Designing a Minibinder for Sebaldella PtsN

The target is the PTS IIA-like nitrogen-regulatory protein PtsN from Sebaldella.

Target sequence: MREIDKDLIFINMNFENKSELFGFIADELKKRNYVTDTYEEAVNKREEKFPTGFQLKNINIAMPHADPVNSRADKLVVLTLEKPVEFQNAEDKGMIGVNIVFGLVFHNRDKHIDYLMRLSNLIQDSGKLEKIKKSVTKDEIYDLLDETFK

Starting minibinder: MDEDEKRTIKLVAALLYIIADMYNDKELVYELAERLKKKYKGNPKIQELIKKVLELYDKNKGSFDYEDIIEILRELR

A model of the two together, with the target as the first chain:
């Protein structure tokens, strides 16, 4: 799948806070020309207005994203975090420690429903989320995502 | 309602919000809603959530805040 790019999978990352994490994602996407210069500010503002943290069974995730005007490609960024990074919970804005970040890069409106449906299936599969968290190589995560997003 | 169902309801609400807020495109919103209705056919709480979100979307002509979604979630508890 074109959205699944091994170069956008980052394992056992450490960040002090979500703003540092968004800066990293934005830099990686910008150097590959997948986003405009406006992406970092846009994703920070959107997360503050609309928190994307989800407390799941054993794994907490976040799905930061920005409006498609800030994007040049459809991509998925995957970060596994060595130590949890604090995000607000989507439902009540309470603070949660996130273990995996799925950075969503939306560009082509025609693909987004399939993308979101497949992402939702992944997020609801605690076994797959645990495999992603425990992965030691990018290939392990890539193969799991490529199978999930078929 | 068990914890897995609560998490699914929150996820469905978030997906509908993401597509509605990002594009404000009725065709996309309703297409996602139909896919979710089909996927969760046997779950009356999720069916009610989708109905309420679509009513909110139509009432406000596609302009609503995430806080409106949170209020729907509270009503379903």
């Amino acid at each position: 799948m074109r959205e699944i790019d091994k170069d956008l999978i980052f394992i056992n990352m450490n960040f002090e806070n979500k703003s540092e994490l968004f800066g990293f994602i934005a830099d990686e996407l910008k150097k590959r020309n997948y986003v405009t210069d406006t992406y970092e500010e846009a994703v920070n503002k959107r997360e503050e207005k609309f928190p994307t943290g989800f407390q799941l069974k054993n794994i907490n995730i976040a799905m930061p994203h920005a409006d498609p005007v800030n994007s040049r490609a459809d991509k998925l960024v995957v970060l596994t975090l060595e130590k949890p990074v604090e995000f607000q919970n989507a439902e009540d804005k309470g603070m949660i420690g996130v273990n995996i970040v799925f950075g969503l890069v939306f560009h082509n409106r025609d693909k987004h429903i399939d993308y979101l449906m497949r992402l939702s299936n992944l997020i609801q599969d605690s076994g797959k989320l645990e495999k992603i968290k425990k992965s030691v190589t990018k290939d392990e995560i890539y193969d799991l995502l490529d199978e999930t997003f078929k | 309602m068990d914890e897995d169902e609560k998490r699914t309801i929150k996820l469905v609400a978030a997906l509908l919000y993401i597509i509605a807020d990002m594009y404000n495109d009725k065709e996309l919103v309703y297409e996602l809603a139909e896919r979710l209705k089909k996927k969760y056919k046997g779950n009356p709480k999720i069916q009610e959530l989708i109905k309420k979100v679509l009513e909110l979307y139509d009432k406000n002509k596609g302009s609503f805040d995430y806080e409106d979604i949170i209020e729907i979630l509270r009503e379903l508890r």

Every structure and effect described here comes from computational prediction rather than measurement.

The first design combines L28D, E31L and I70L. In the binder's second helix, Leu28 touches the target's Arg109 and Ile113, and Glu31 touches Ile113; Ile70, in the fourth helix, meets target Glu91. The set is predicted to be neutral, so the starting sequence remains the current lead. Asp28 forms a salt bridge with Arg109 and a hydrogen bond with target His112, while both new leucines keep their predecessors' partners. Binder Tyr23 loses its own bond to His112, so gains and losses may cancel.

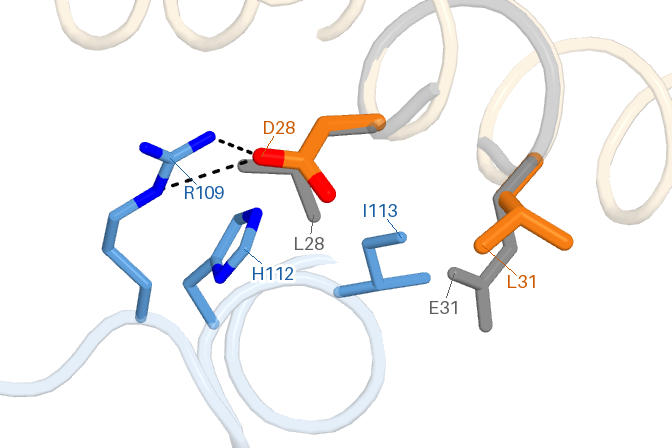
L28D and E31L near target Arg109, His112 and Ile113, with old side chains gray, new ones orange and target residues blue. These views use one predicted model apiece and draw its polar contacts as dashes; a bond that most other predictions lack is treated as absent in the text.

Next come I18A, I19K and R35I. In the first helix, Ile18 and Ile19 rest against target Leu116, with Ile18 also reaching His65. Arg35, in the second, touches the target's Ile113 and Met117 and pairs with Asp114. This design is predicted to destabilize the complex greatly and is dropped. Ala18 loses touch with the target, Lys19 turns to His112 and Ile113, and Ile35 keeps only Met117. Lost hydrophobic contact and the broken salt bridge could both contribute.

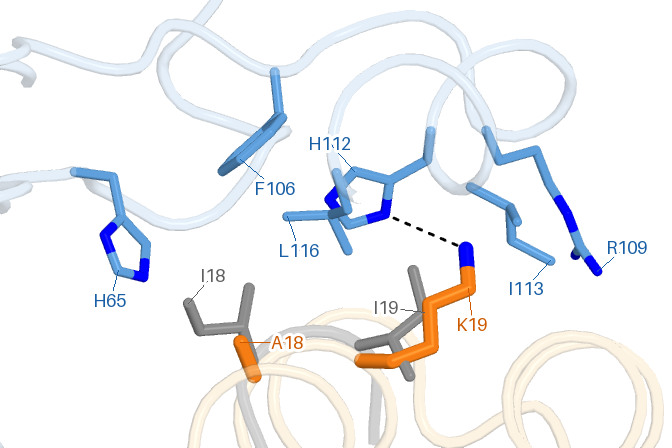
I19K and I18A with target His65, Phe106, Arg109, His112, Ile113 and Leu116.

D25W replaces a binder loop aspartate that forms a salt bridge with target Arg109. The design underperforms in silico and is set aside. Trp25 still lies against the arginine, but an uncharged ring is probably a poor substitute for a complementary charge.

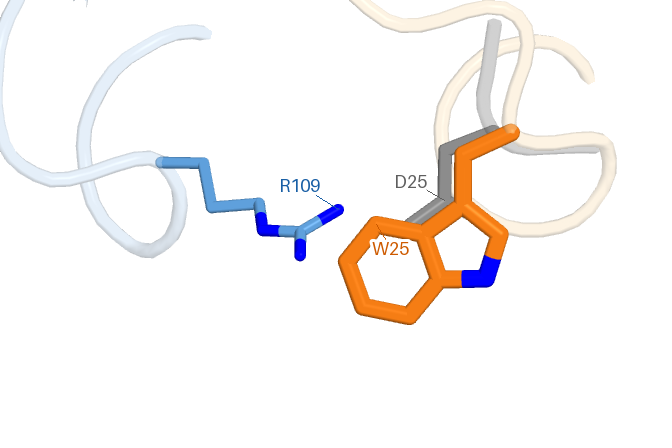
D25W beside target Arg109.

The swaps L15W, I18M and D21H all fall in the first helix. On the target, Leu15 touches Leu116, Ile18 touches His65 and Leu116, and Asp21 pairs with Arg46 while lying near Phe50 and the like-charged Asp67. The result is a poorer predicted binder, so the current lead stands. Trp15 extends to target Ser120 and Ile123, Met18 retains only His65, and His21 merely grazes Arg46 and Asp67. The missing salt bridge is a plausible cause, though the swaps cannot be separated.

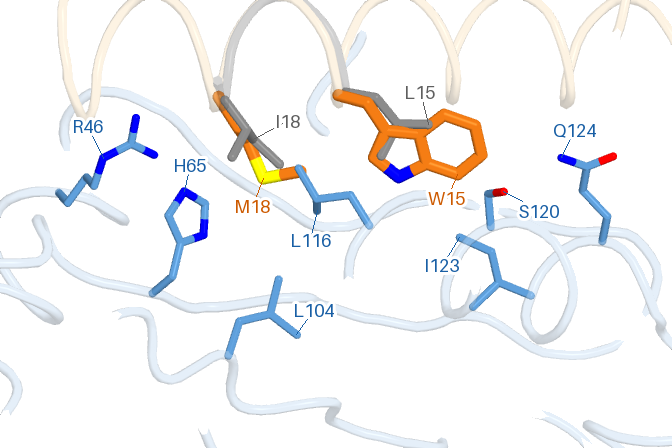
L15W and I18M with target Arg46, His65, Leu104, Leu116, Ser120, Ile123 and Gln124.

I70R changes the fourth-helix isoleucine that touches target Glu91. The swap is predicted to stabilize the complex, and this design becomes the current lead. Arg70 donates hydrogen bonds to the backbone of the target's Ala90 and Glu91 and lies along Glu91 and Lys93. Those bonds, which a hydrocarbon side chain cannot make, apparently outweigh both the nearby positive charge of Lys93 and the loss of its salt bridge with binder Glu67.

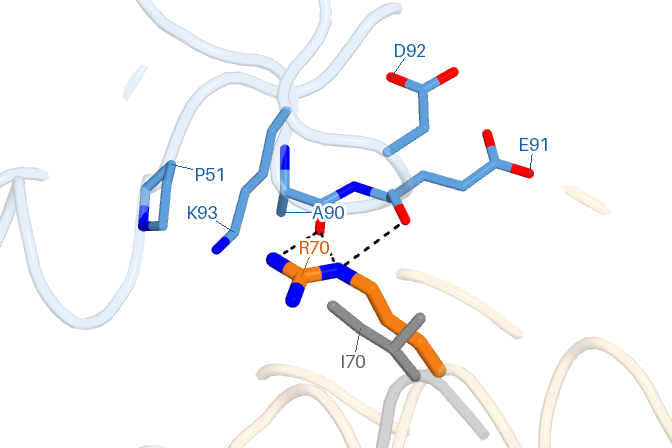
I70R with target Pro51, Ala90, Glu91, Asp92 and Lys93.

With Arg70 in place, the next design makes Y17H, L28K and R77Q. Tyr17 contacts target Phe50, Leu28 contacts Arg109, and the binder's terminal Arg77 pairs with Glu91. By the model, this design is less likely to bind, and it is not kept. His17 stays against Phe50, Lys28 finds a salt bridge with target Asp110, and Gln77 makes no lasting contact. The new ion pair may fail to repay the lost one, or the smaller ring at 17 may be costly.

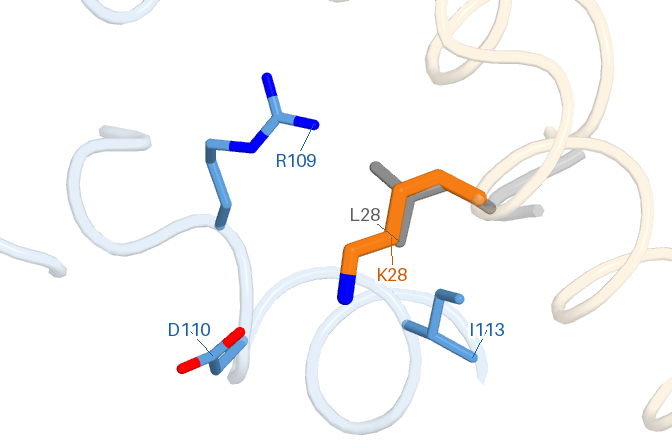
L28K with target Arg109, Asp110 and Ile113.

R70G removes the side chain that bonds to the backbone of target Ala90 and Glu91. The predicted effect is strongly deleterious, and the current lead keeps its arginine. Gly70 offers the target no stable contact. Because this is a lone swap, it confirms the position's importance in the model, although glycine may also weaken the helix itself.

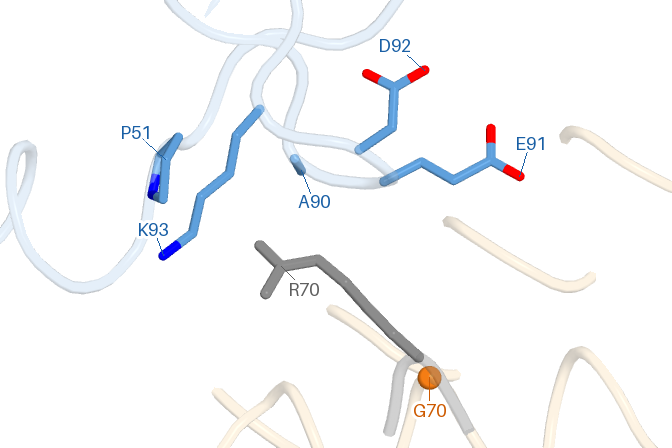
R70G with target Pro51, Ala90, Glu91, Asp92 and Lys93.

Another design joins M22H, E31L and R70Y. Met22, in the first helix, rests against target Pro68 and Phe106, Glu31 touches Ile113, and Arg70 holds the backbone of Ala90 and Glu91. It underperforms by a wide margin in silico and is discarded. His22 adds hydrogen bonds to target His65 and Asp67, and Leu31 stays on Ile113. Tyr70 touches Glu91 and Asp92 without bonding to the backbone. That loss is a likely contributor, but a polar histidine may also sit poorly in methionine's hydrophobic niche.

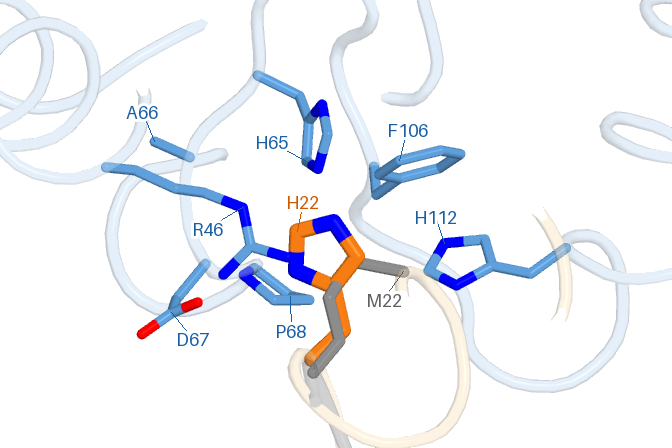
M22H with target Arg46, His65, Ala66, Asp67, Pro68, Phe106 and His112.

Y17F, L32Y and R70H follow. Tyr17 meets target Phe50, Leu32 in the second helix covers Ile113 and Met117, and Arg70 bonds to Ala90 and Glu91. This is a far poorer predicted binder, leaving the current lead unchanged. Phe17 keeps Phe50, Tyr32 additionally reaches target Leu116, and the shorter His70 retains only the backbone bond to Glu91. Binder Leu15 loses Leu116, so crowding by Tyr32 may compound a weaker hold at position 70.

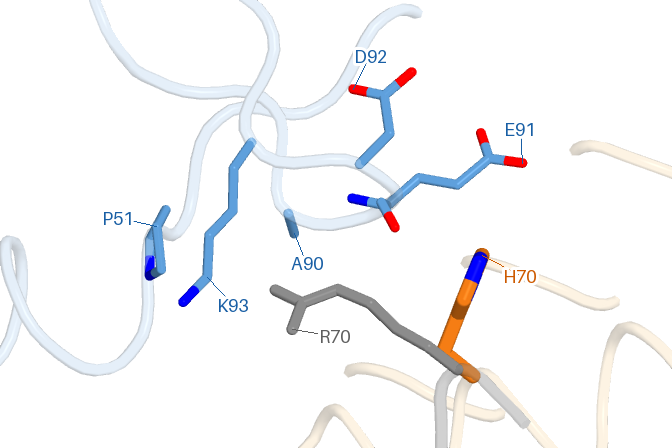
R70H with target Pro51, Ala90, Glu91, Asp92 and Lys93.

The next swaps are I18S, Y66M and R70I. In the current lead, Ile18 touches the target's Phe50, His65 and Phe106, while in the fourth helix Tyr66 touches Phe50 and Ala90 and Arg70 makes its backbone bonds. The combination is predicted to destabilize the complex and is not carried forward. Ser18 offers only a hydrogen bond to His65, Met66 keeps the tyrosine's partners, and Ile70 scarcely reaches Glu91. Reversing the earlier gain at 70 could explain the result, so the cost of serine is uncertain.

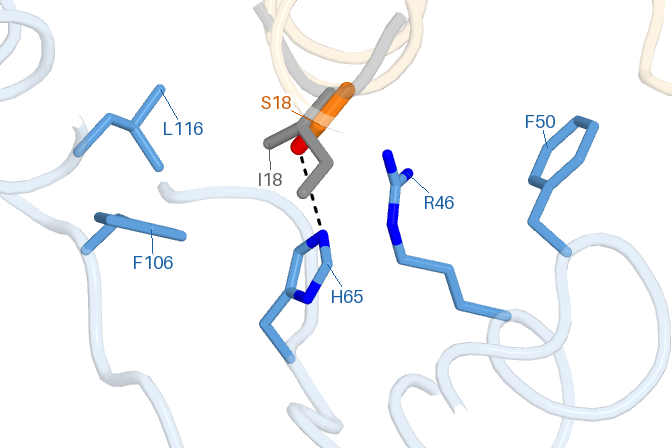
I18S with target Arg46, Phe50, His65, Phe106 and Leu116.

A14F, L15Y and I18M alter neighboring turns of the first helix. Ala14 touches only target Phe54, Leu15 touches Leu116, and Ile18 meets Phe50, His65 and Phe106. This design outperforms the current lead in silico and replaces it, carrying all three swaps forward. Phe14 spreads across the target's Phe50, Thr52, Phe54, Met63 and His65. Tyr15 moves to Ser120, and Met18 contacts His65, Phe106 and Leu116. The ring at 14 plausibly fills space that alanine left empty, but no swap can be credited alone; I18M also appeared in an earlier design that underperformed.

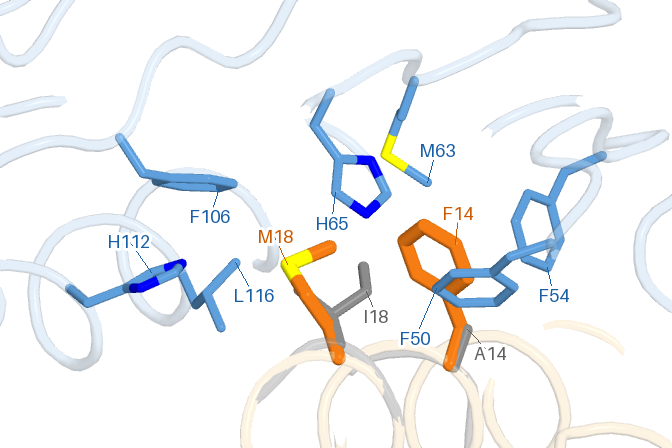
I18M and A14F with target Phe50, Phe54, Met63, His65, Phe106, His112 and Leu116.

D21E lengthens the binder's acidic side chain that now pairs with target Arg46 and Lys49. The swap is predicted to be neutral, and Asp21 stays. Glu21 keeps the Arg46 salt bridge, loses Lys49 and approaches the target's negative Asp67. Pairing with Arg46 may be what matters most here.

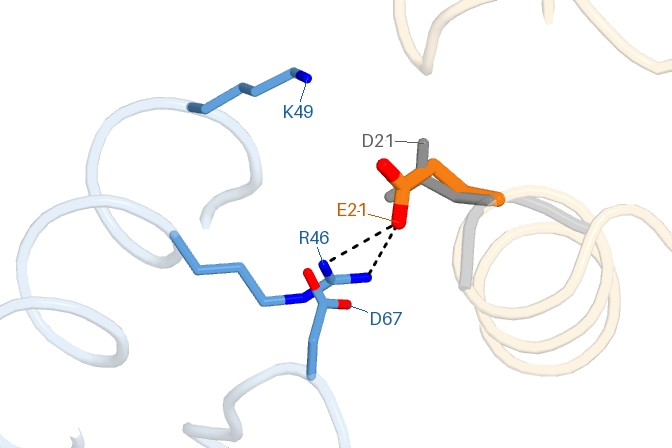
D21E with target Arg46, Lys49 and Asp67.

R7E reverses a charge early in the first helix, where Arg7 lies against target Leu56 and Lys57. By the model, the design is about as likely to bind as the current lead, which is retained. Glu7 keeps both neighbors and adds a hydrogen bond to the Lys57 backbone. Either long side chain can make these contacts, suggesting that charge matters little at this spot.

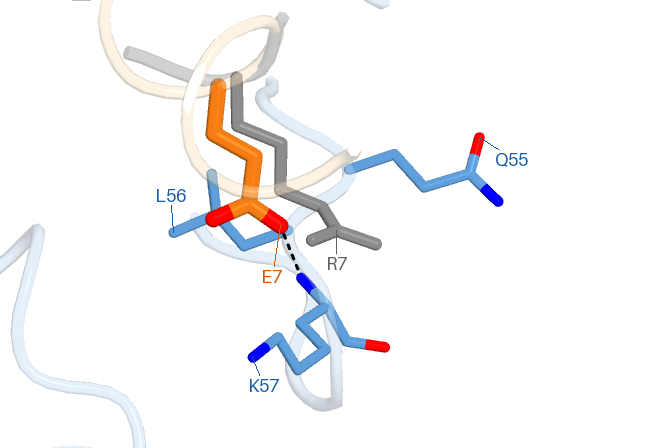
R7E with target Gln55, Leu56 and Lys57.

D21E returns alongside L36F and Q47L. Asp21 pairs with target Arg46 and Lys49, Leu36 in the second helix touches Met117, and Gln47 in the third has no regular target partner. Performance in silico is essentially unchanged, and none of the swaps is adopted. Glu21 behaves as before, Phe36 adds contact with target Ser120, and Leu47 stays out of the interface. The extra bulk at 36 seems tolerated but unrewarded.

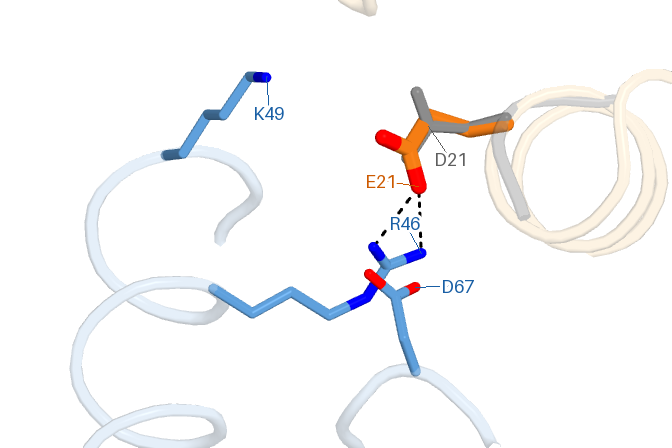
D21E with target Arg46, Lys49 and Asp67.

Y40L removes a second-helix tyrosine that hydrogen-bonds to target Gln124. The predicted effect is neutral, so the current lead stands. Leu40 does not engage the target, and binder Lys39 loses its bonds to Ser120 and Gln124. However, binder Thr8 and Leu11 regain contact with Gln124, which may compensate.

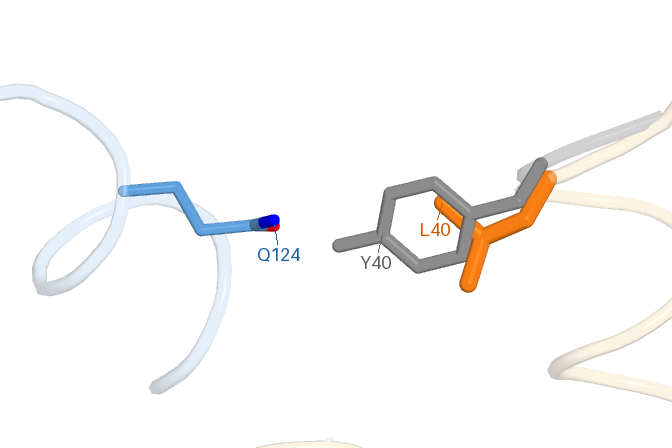
Y40L beside target Gln124.

Y17F, now on its own, strips the hydroxyl from the binder ring that touches target Phe50. The design is neither a better nor a poorer predicted binder, and Tyr17 is kept. Phe17 preserves the contact, implying that the hydroxyl contributes little. This also suggests that the earlier large drop with Y17F came from L32Y, R70H or both.

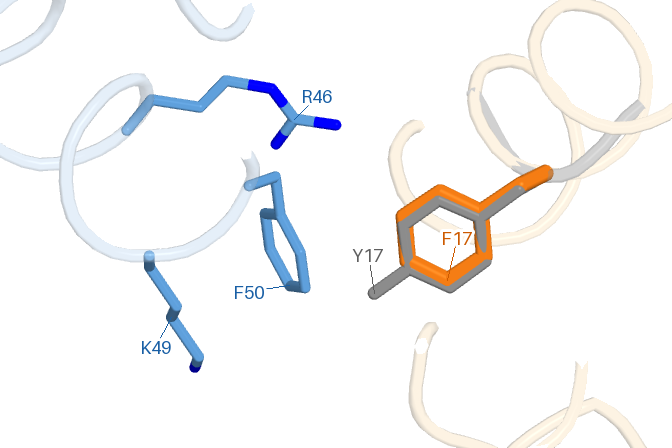
Y17F with target Arg46, Lys49 and Phe50.

The best design overall carries A14F, L15Y, I18M and I70R. It is a far better predicted binder than the starting sequence, and its interface is modelled with confidence.

Final sequence: MDEDEKRTIKLVAFYLYMIADMYNDKELVYELAERLKKKYKGNPKIQELIKKVLELYDKNKGSFDYEDIREILRELR

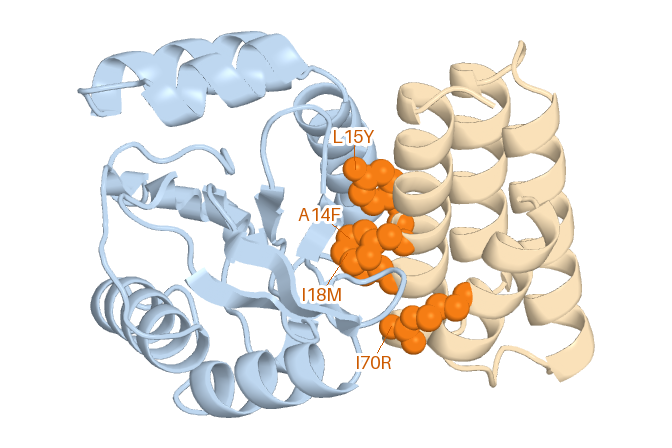
The final complex, with the target pale blue, the binder pale orange and side chains that differ from the start shown as orange spheres.

Against PtsN, the predictions favor a first helix that presents large aromatic and hydrophobic side chains to the target surface around Phe50, Phe54, His65, Phe106 and Leu116. Binder Phe14, Tyr15 and Met18 are supported as a set, with Tyr or Phe at 17 and with Ile19 and Met22 alongside. Polar contacts complete the interface. The best supported is Arg70, which reaches the backbone of target Ala90 and Glu91. Aspartate at 25 suits target Arg109, and either acid at 21 suits Arg46. Binder positions 7, 36 and 40 tolerate the alternatives tried.

The predictions argue against giving up Arg70 or trading Asp25 for an uncharged ring. More tentatively, since these swaps came only in groups, they disfavor small residues at 18, polar ones at 19 or 22, tyrosine at 32, and breaking the salt bridges of binder Asp21, Arg35 and Arg77.